# Mutating a nanobody against a Nocardia DUF3052 family protein

Our target is a DUF3052 family protein from Nocardia, possibly just one domain of it: MPVDWVVSAVERFGFARGQLVREIGCADDADREVRGRVEAITGRSLTGSGGHRCPDGLLVWLRAGEGDPVQVLLGCGEAMTARSRLWVLTPKVDRPGHLDPLAVVDAAGRAGLHRVGRVDVFDDWNATGLRLFRGQR

Our starting nanobody, numbered sequentially along its chain, is: QVQLVESGGGLVQAGGSLRLSCGASGTTISSYYMGWYRQASGKQRELVASINTDGRTNYADSVKGRFTISRDNAKNTVYLQMNSLKPEDTAVYYCKARQLSGAISYQYWGQGTQVTVSS

This is the structural model for those sequences.
């Protein structure tokens, strides 16, 4: 995957300068270019330790066999507002921990979230964009 | 108070075998991704082998066919069987546990065990 494609793909996440993005599930298999580009766009470090604040966005690395997707997404939803952007990254079909993006969409519906975007230009990861259903209080 | 403690490291001649163990306390590992990582002097830490909660495994290309990861949930232990050892396998070997529980990430590392393979 060319670096320019990652740059374009991450821009579609819709994060902006100054935003606080909470990262969940980051590990050694995470795409460093994606992480670096999110940090470059916002100008801020991704915050695992900042989980007590209300983030503007969430970036979640979700793998089969590592957390129940519905429970993970319910937890994410509790931290979100109607303006929050959530991007869920799942390993592609030929990678360890592969999780079908359709399983993410199904889990999102059960967690009160709706798919608003999809990005699949990354080497190892698919990205699914989610938001709270607009009837949220 | 989750703790991971590696054991089984040591000095071994090239072509030999070692079995590493990683015992866990403070949690049950059945719901955790478990991995073995290594760090040679002056190099970055790299994944060697991993085993997911459903038993699927993954191996670095450099160790495929020589190393086997396994888990024994009843003993709360993960193992790395290392056969046909080479000098380039010399490193500190670390055990890692990883889990998402809701929207909370849990990651734990052991302190490491030295493996030295002599020519």
């Amino acid at each position: 995957m060319p670096v320019d494609w990652v740059v374009s793909a991450v821009e579609r996440f819709g994060f902006a300068r100054g935003q606080l993005v909470r990262e969940i599930g980051c590990a050694d298999d995470a795409d460093r270019e994606v992480r670096g580009r999110v940090e470059a766009i916002t100008g801020r470090s991704l915050t695992g330790s900042g989980g007590h604040r209300c983030p503007d966005g969430l970036l979640v690395w979700l793998r089969a066999g590592e957390g129940d997707p519905v429970q993970v997404l319910l937890g994410c939803g509790e931290a979100m507002t109607a303006r929050s952007r959530l991007w869920v990254l799942t390993p592609k079909v030929d990678r360890p921990g592969h999780l079908d993006p359709l399983a993410v969409v199904d889990a999102a519906g059960r967690a009160g979230l709706h798919r608003v975007g999809r990005v699949d230009v990354f080497d190892d990861w698919n990205a699914t964009g989610l938001r709270l259903f607009r009837g949220q209080r | 108070q989750v703790q991971l403690v590696e054991s089984g490291g040591g000095l071994v001649q090239a072509g030999g075998s070692l079995r590493l163990s990683c015992g866990a306390s403070g949690t049950t590992i059945s719901s955790y991704y478990m991995g073995w990582y290594r760090q040679a002097s002056g190099k970055q830490r790299e994944l060697v082998a991993s085993i997911n909660t459903d038993g699927r495994t993954n191996y670095a290309d450099s160790v495929k066919g020589r190393f086997t990861i396994s888990r024994d949930n009843a003993k709360n232990t993960v193992y790395l069987q290392m056969n046909s050892l080479k000098p380039e396998d010399t490193a500190v070997y670390y055990c890692k546990a990883r889990q998402l529980s809701g929207a909370i990430s849990y990651q734990y590392w052991g302190q490491g065990t030295q493996v030295t393979v002599s020519s």

Every structure and binding outcome here is a computational prediction, and none has been measured.

## Step 1: L100->I

Introducing L100->I is predicted to lower binding to the target. In the nanobody's CDR3, leucine rests against V72 on a target helix. Isoleucine keeps that contact, reaches the target's I24, G25 and E66, and forms a hydrogen bond between its own backbone and E66's. Nanobody R98 also settles against E66, while Y33 loses touch with it. That loss may outweigh the gains, and the starting design remains our parent sequence.

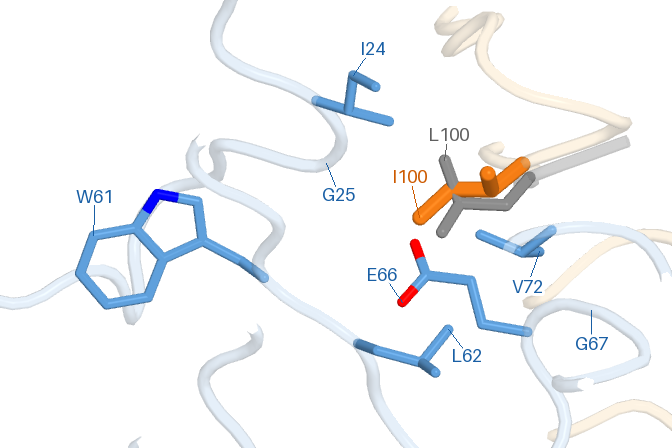
L100->I near target I24, G25, E66 and V72, with the old side chain in gray, the new one in orange and target residues in blue. Only one of the repeated predictions is pictured each time, with dashes for its possible hydrogen bonds; the text goes by what most predictions agree on, which may be fewer bonds.

## Step 2: S105->N

In the S105->N variant, the predicted bond with the target is far weaker than in the parent sequence. This CDR3 serine hydrogen-bonds to the backbone of G25, in a target loop. Asparagine merely leans on G25, and nanobody A103 loses contact with target C76. The longer side chain probably cannot fit where serine does.

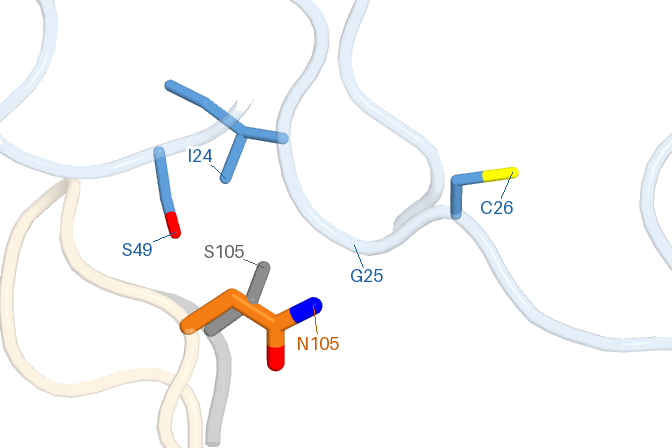
S105->N beside target I24, G25, C26 and S49.

## Step 3: Y33->W/L100->I

Given Y33->W/L100->I, the variant is expected to surpass the parent sequence in binding the target. Tryptophan in CDR1 lies against target E66, as tyrosine did, and isoleucine again adds target I24 and G25 to the V72 contact. Nanobody T53 gains a backbone hydrogen bond with target G65, although R98 gives up its salt bridge to target D28.

Since L100->I alone was unfavorable, we can infer that tryptophan helps, perhaps because its broader ring holds E66 where tyrosine slipped away. We carry both mutations forward.

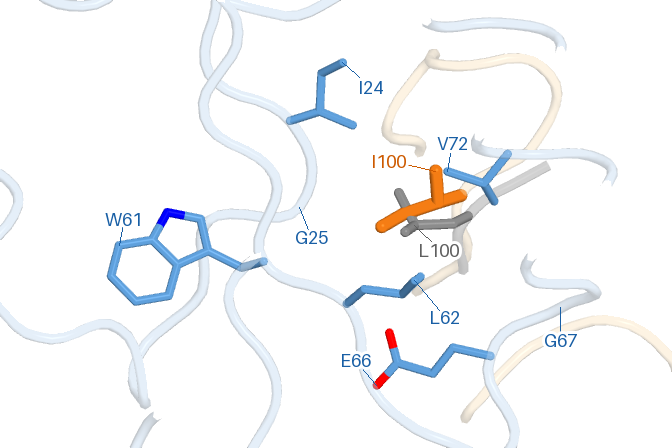
The L100->I mutation of this pair, with target I24, G25, E66 and V72.

## Step 4: Q107->A

Introducing Q107->A is predicted to lower binding sharply. This glutamine in CDR3 hydrogen-bonds to the backbone of target C26. Alanine has neither the reach nor the polar group to do so, and makes no lasting contact. The result suggests that this hydrogen bond is an important anchor, and we keep glutamine.

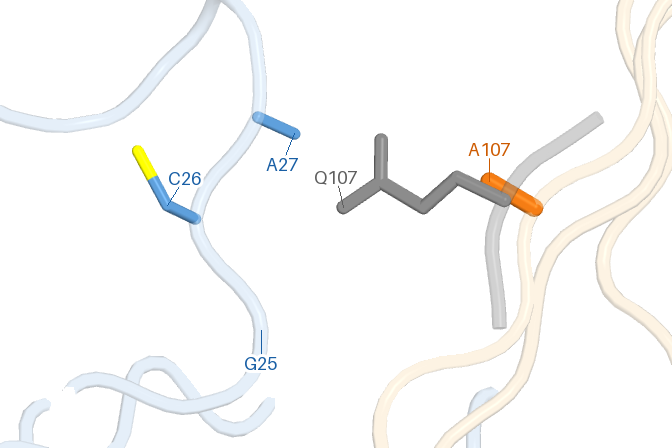
Q107->A next to target G25, C26 and A27.

## Step 5: A103->M/Q107->L

In the A103->M/Q107->L variant, the computed bond with the target is much weaker than in the parent sequence. The model cannot place this nanobody reliably, so we have only the old contacts to go on. Its A103 sat against G75 and C76 on the target helix, where methionine might be crowded. Leucine cannot make Q107's hydrogen bond to target C26. Either mutation could be responsible.

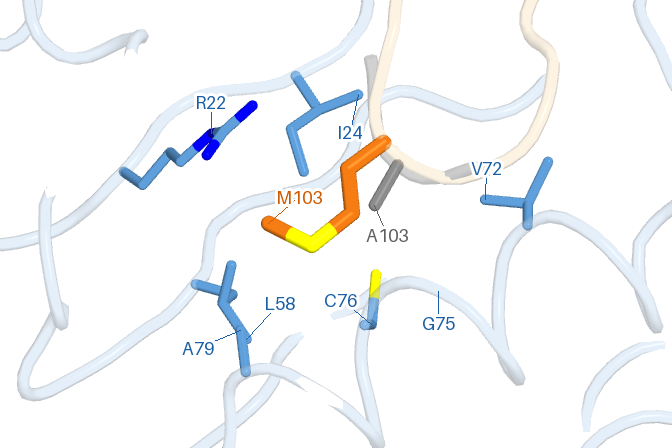
A103->M near target V72, G75 and C76.

## Step 6: S105->R

Given S105->R, the variant is expected to fall far short of the parent sequence in binding the target. In the current parent, the backbone of S105 hydrogen-bonds to target S49. With arginine, no dependable binding arrangement emerges. Both larger residues tried here have fared badly, which suggests that space beside these target loops is tight.

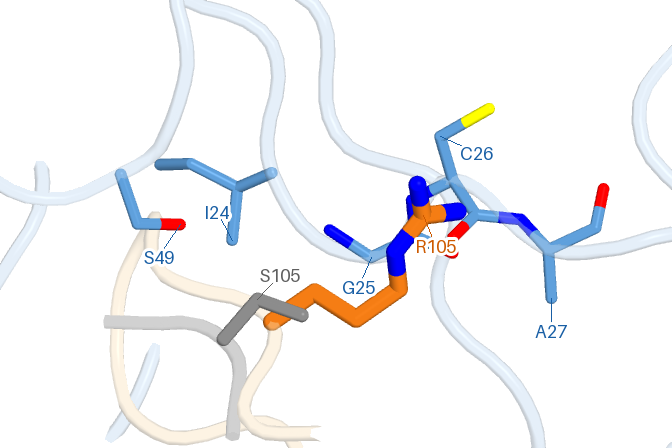
S105->R laid onto the parent's pose, near target G25, C26 and S49.

## Step 7: R98->K

Introducing R98->K is predicted to weaken binding greatly. This CDR3 arginine lies against target A27 and R63 and forms a salt bridge with E66. Lysine keeps the salt bridge and rests on E66, but loses the close fit against A27 and R63 while staying near R63's positive charge. Nanobody W33 also loses E66, and T53 loses its hydrogen bonds to target G65.

So charge alone seems insufficient. Arginine's flat guanidinium group can stack against another arginine, and may help hold the neighboring contacts in place.

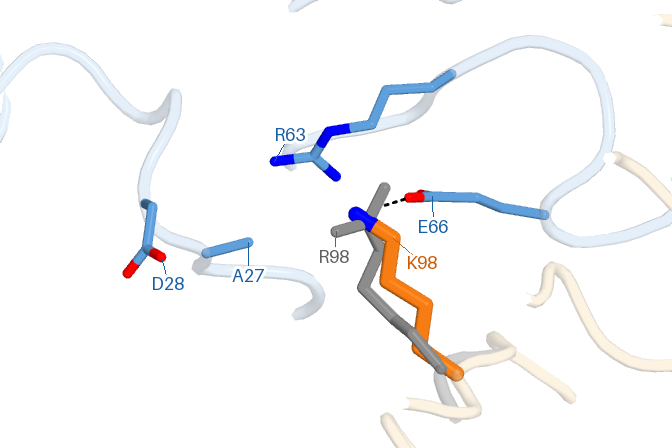
R98->K among target A27, D28, R63 and E66.

## Step 8: Q107->F

In the Q107->F variant, the modelled bond with the target is far weaker than in the parent sequence, and the nanobody's placement becomes uncertain. Phenylalanine offers plenty of surface but no hydrogen-bonding group for the backbone of target C26. Taken with alanine, this suggests that the position needs glutamine's polar tip.

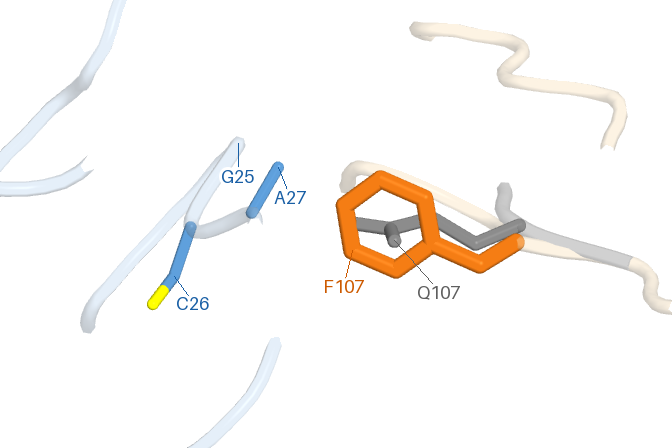
Q107->F superimposed on the parent's pose, beside target G25, C26 and A27.

## Step 9: N52->R

Given N52->R, the variant is expected to roughly equal the parent sequence in binding the target. In CDR2, asparagine touches target G65, whereas arginine touches the adjacent A64, and nanobody R98 adds contact with target E66. One loop contact appears to substitute for another. With no clear gain, we keep asparagine.

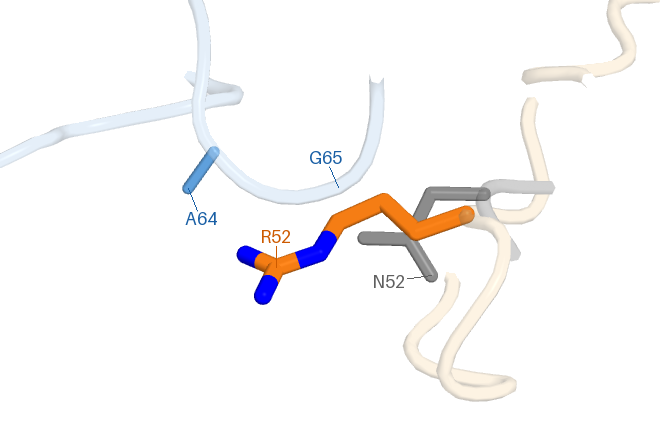
N52->R beside target A64 and G65.

## Step 10: T53->L/G102->L

Introducing T53->L/G102->L is predicted to reduce binding severely, and the model finds no trustworthy complex. In CDR2, T53 hydrogen-bonds to target G65 through both backbone and side chain, and leucine lacks the hydroxyl for the second bond. In CDR3, G102 only grazes Q71 and G75 on the target helix, where leucine adds considerable bulk. We cannot separate the two effects.

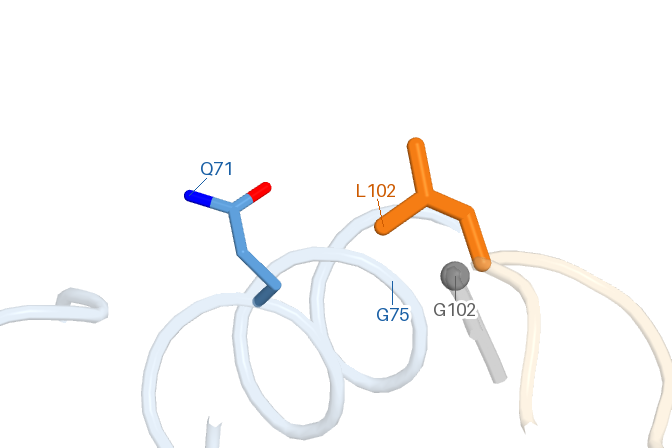
G102->L facing target Q71 and G75.

## Step 11: W33->F

In the W33->F variant, the predicted bond with the target is much weaker than in the parent sequence. Tryptophan lies firmly against target E66, but phenylalanine only brushes G65 and E66. Nanobody R98 gains contact with E66, apparently without making up the difference. The smaller ring probably covers too little of this loop.

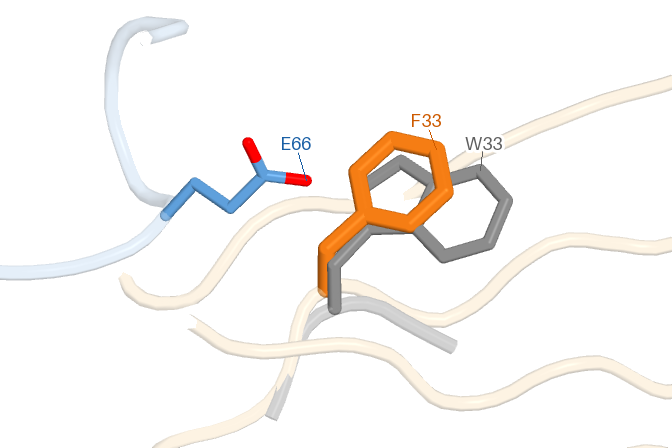
W33->F beside target E66.

## Step 12: G102->R

Given G102->R, the variant is expected to fall short of the parent sequence in binding the target. Glycine hardly meets the target helix, while arginine hydrogen-bonds to its Q71 and forms a salt bridge with E78. Nanobody R98 adds contact with target E66 too. These gains do not explain the outcome. Possibly CDR3 depends on backbone angles that come most easily to glycine.

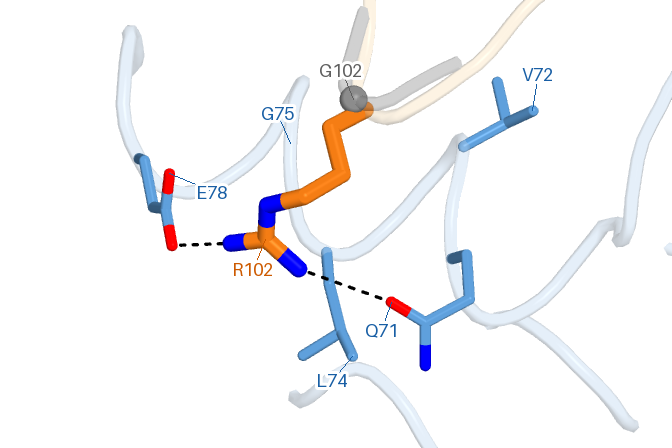
G102->R near target Q71, G75 and E78.

## Step 13: T53->S

Introducing T53->S is predicted to raise binding to the target. Serine preserves both kinds of hydrogen bond to the backbone of target G65, while giving up threonine's surface contact there. No new contact accounts for the gain, though shedding a methyl group may let the hydroxyl sit more comfortably. This variant becomes the parent sequence.

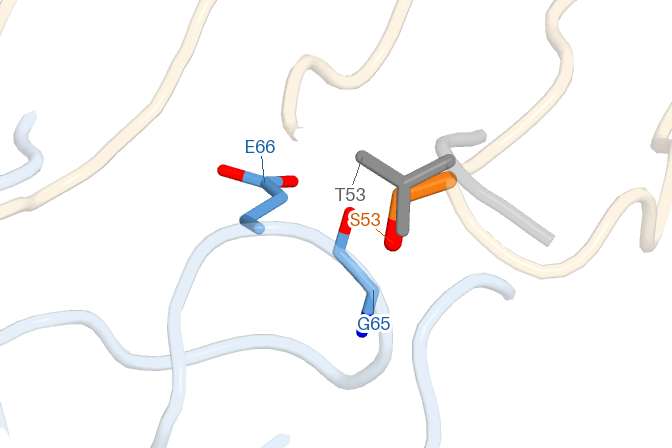
T53->S beside target G65 and E66.

## Step 14: R98->Y

In the R98->Y variant, the computed bond with the target is far weaker than in the parent sequence, and no reliable docking emerges. Arginine fits against target A27, R63 and E66. Tyrosine is flat too, but has no charge for the E66 salt bridge. Together with lysine, it suggests that this site needs both shape and charge.

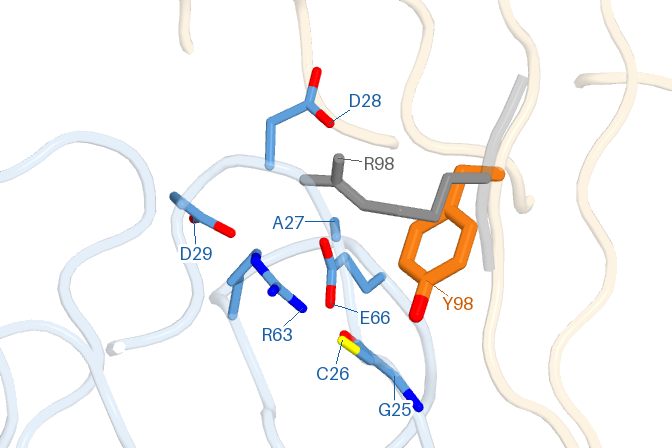
R98->Y among target A27, D28, R63 and E66.

## Step 15: G102->Q/I104->V

Given G102->Q/I104->V, the variant is expected to bind the target less well than the parent sequence. In this parent, the backbone of G102 hydrogen-bonds to target Q71, and glutamine replaces that bond with simple contact. Further along CDR3, valine touches target S49 as isoleucine did. The lost hydrogen bond is a plausible cause, but the smaller valine may contribute.

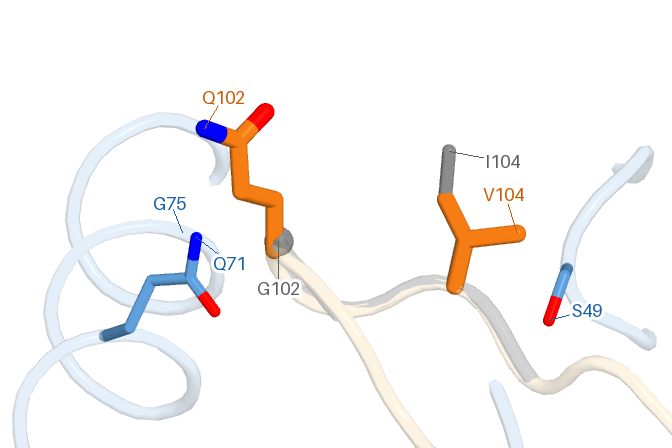
G102->Q/I104->V with target S49, Q71 and G75.

## Step 16: W33->Y

Introducing W33->Y, which restores the starting residue, is predicted to lower binding. Both rings lie against target E66, so the contacts alone do not distinguish them. Still, this step isolates position 33 and supports our earlier inference that tryptophan helps. Its larger surface may be why it outperforms both tyrosine and phenylalanine.

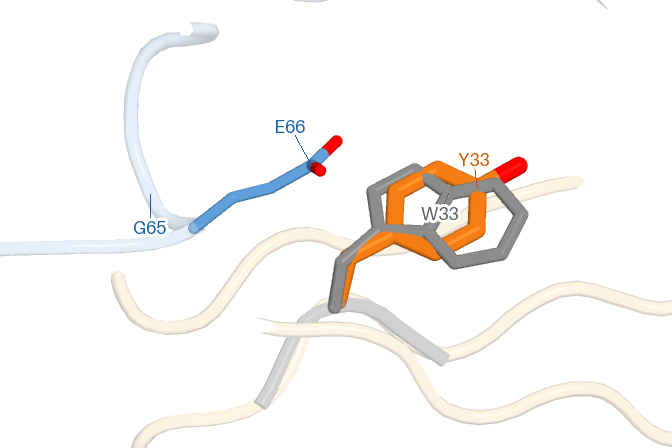
W33->Y next to target G65 and E66.

## Step 17: S53->R/R98->L

In the S53->R/R98->L variant, the predicted bond with the target is much weaker than in the parent sequence, and the model cannot settle on a placement. The pair removes the hydroxyl that bonds to target G65 and the charge that pairs with target E66. Earlier replacements make the loss of R98 a likely cause, although arginine at 53 could also interfere.

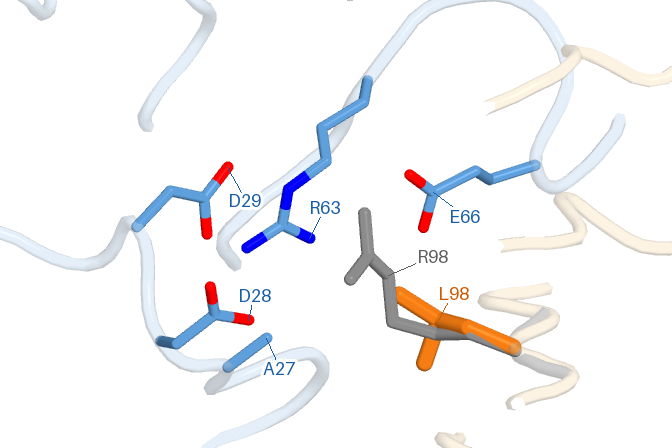
R98->L laid onto the parent's pose, among target A27, R63 and E66.

## Step 18: D54->L

Given D54->L, the variant is expected to surpass the parent sequence in binding the target. This CDR2 aspartate has no persistent target contact, whereas leucine rests against target G65. Glycine leaves its backbone exposed, and leucine can plausibly cover it. Removing a negative charge near the loop bearing target E66 may help as well. We keep this mutation.

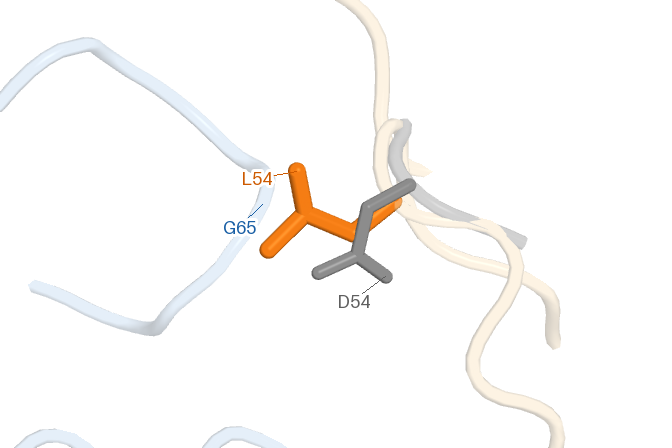
D54->L beside target G65.

## The resulting design

Our best design carries Y33->W/T53->S/D54->L/L100->I. It is predicted to bind far better than the starting nanobody, and its interface is modelled with confidence.

Its sequence is: QVQLVESGGGLVQAGGSLRLSCGASGTTISSYWMGWYRQASGKQRELVASINSLGRTNYADSVKGRFTISRDNAKNTVYLQMNSLKPEDTAVYYCKARQISGAISYQYWGQGTQVTVSS

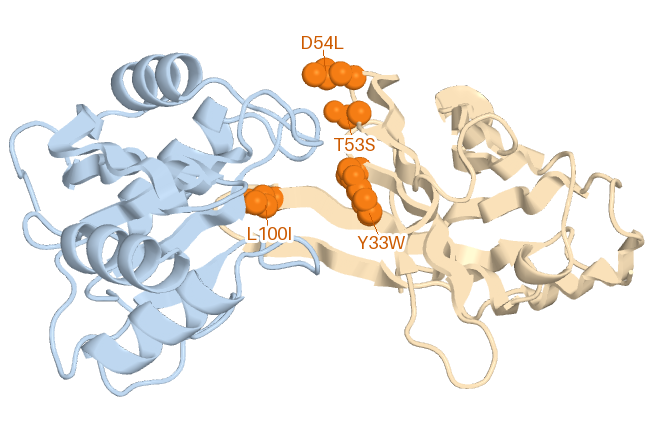
The whole final complex, with the target in pale blue, the nanobody in pale orange and side chains that differ from the start as orange spheres.

## What this target wants from a binder

The predictions favor a close fit around the target loop from R63 to E66. On the nanobody, that means arginine at 98 to lie against R63 and pair with E66, and tryptophan at 33 to cover E66. Against target G65, they favor a small hydroxyl side chain at 53 and leucine at 54. Position 52 tolerates either asparagine or arginine.

Along the target's I24 to A27 stretch, they favor glutamine at nanobody position 107, bonding to the C26 backbone, and a small serine at 105. Isoleucine at 100 spans target I24, G25 and V72, though it appears in an improved design only alongside W33. Glycine at 102 and alanine at 103 face the target helix, with the preference for alanine less certain because it was never changed alone. Framework Y37 hydrogen-bonds to target D28, and CDR2's N58 touches target P96, but neither was varied.

The predictions argue against replacing R98, even with lysine, shrinking the ring at 33, putting a nonpolar residue at 107, or adding bulk at 102 or 105. They also caution against judging a mutation by its new contacts alone, since on this target an added salt bridge or hydrogen bond can accompany weaker predicted binding.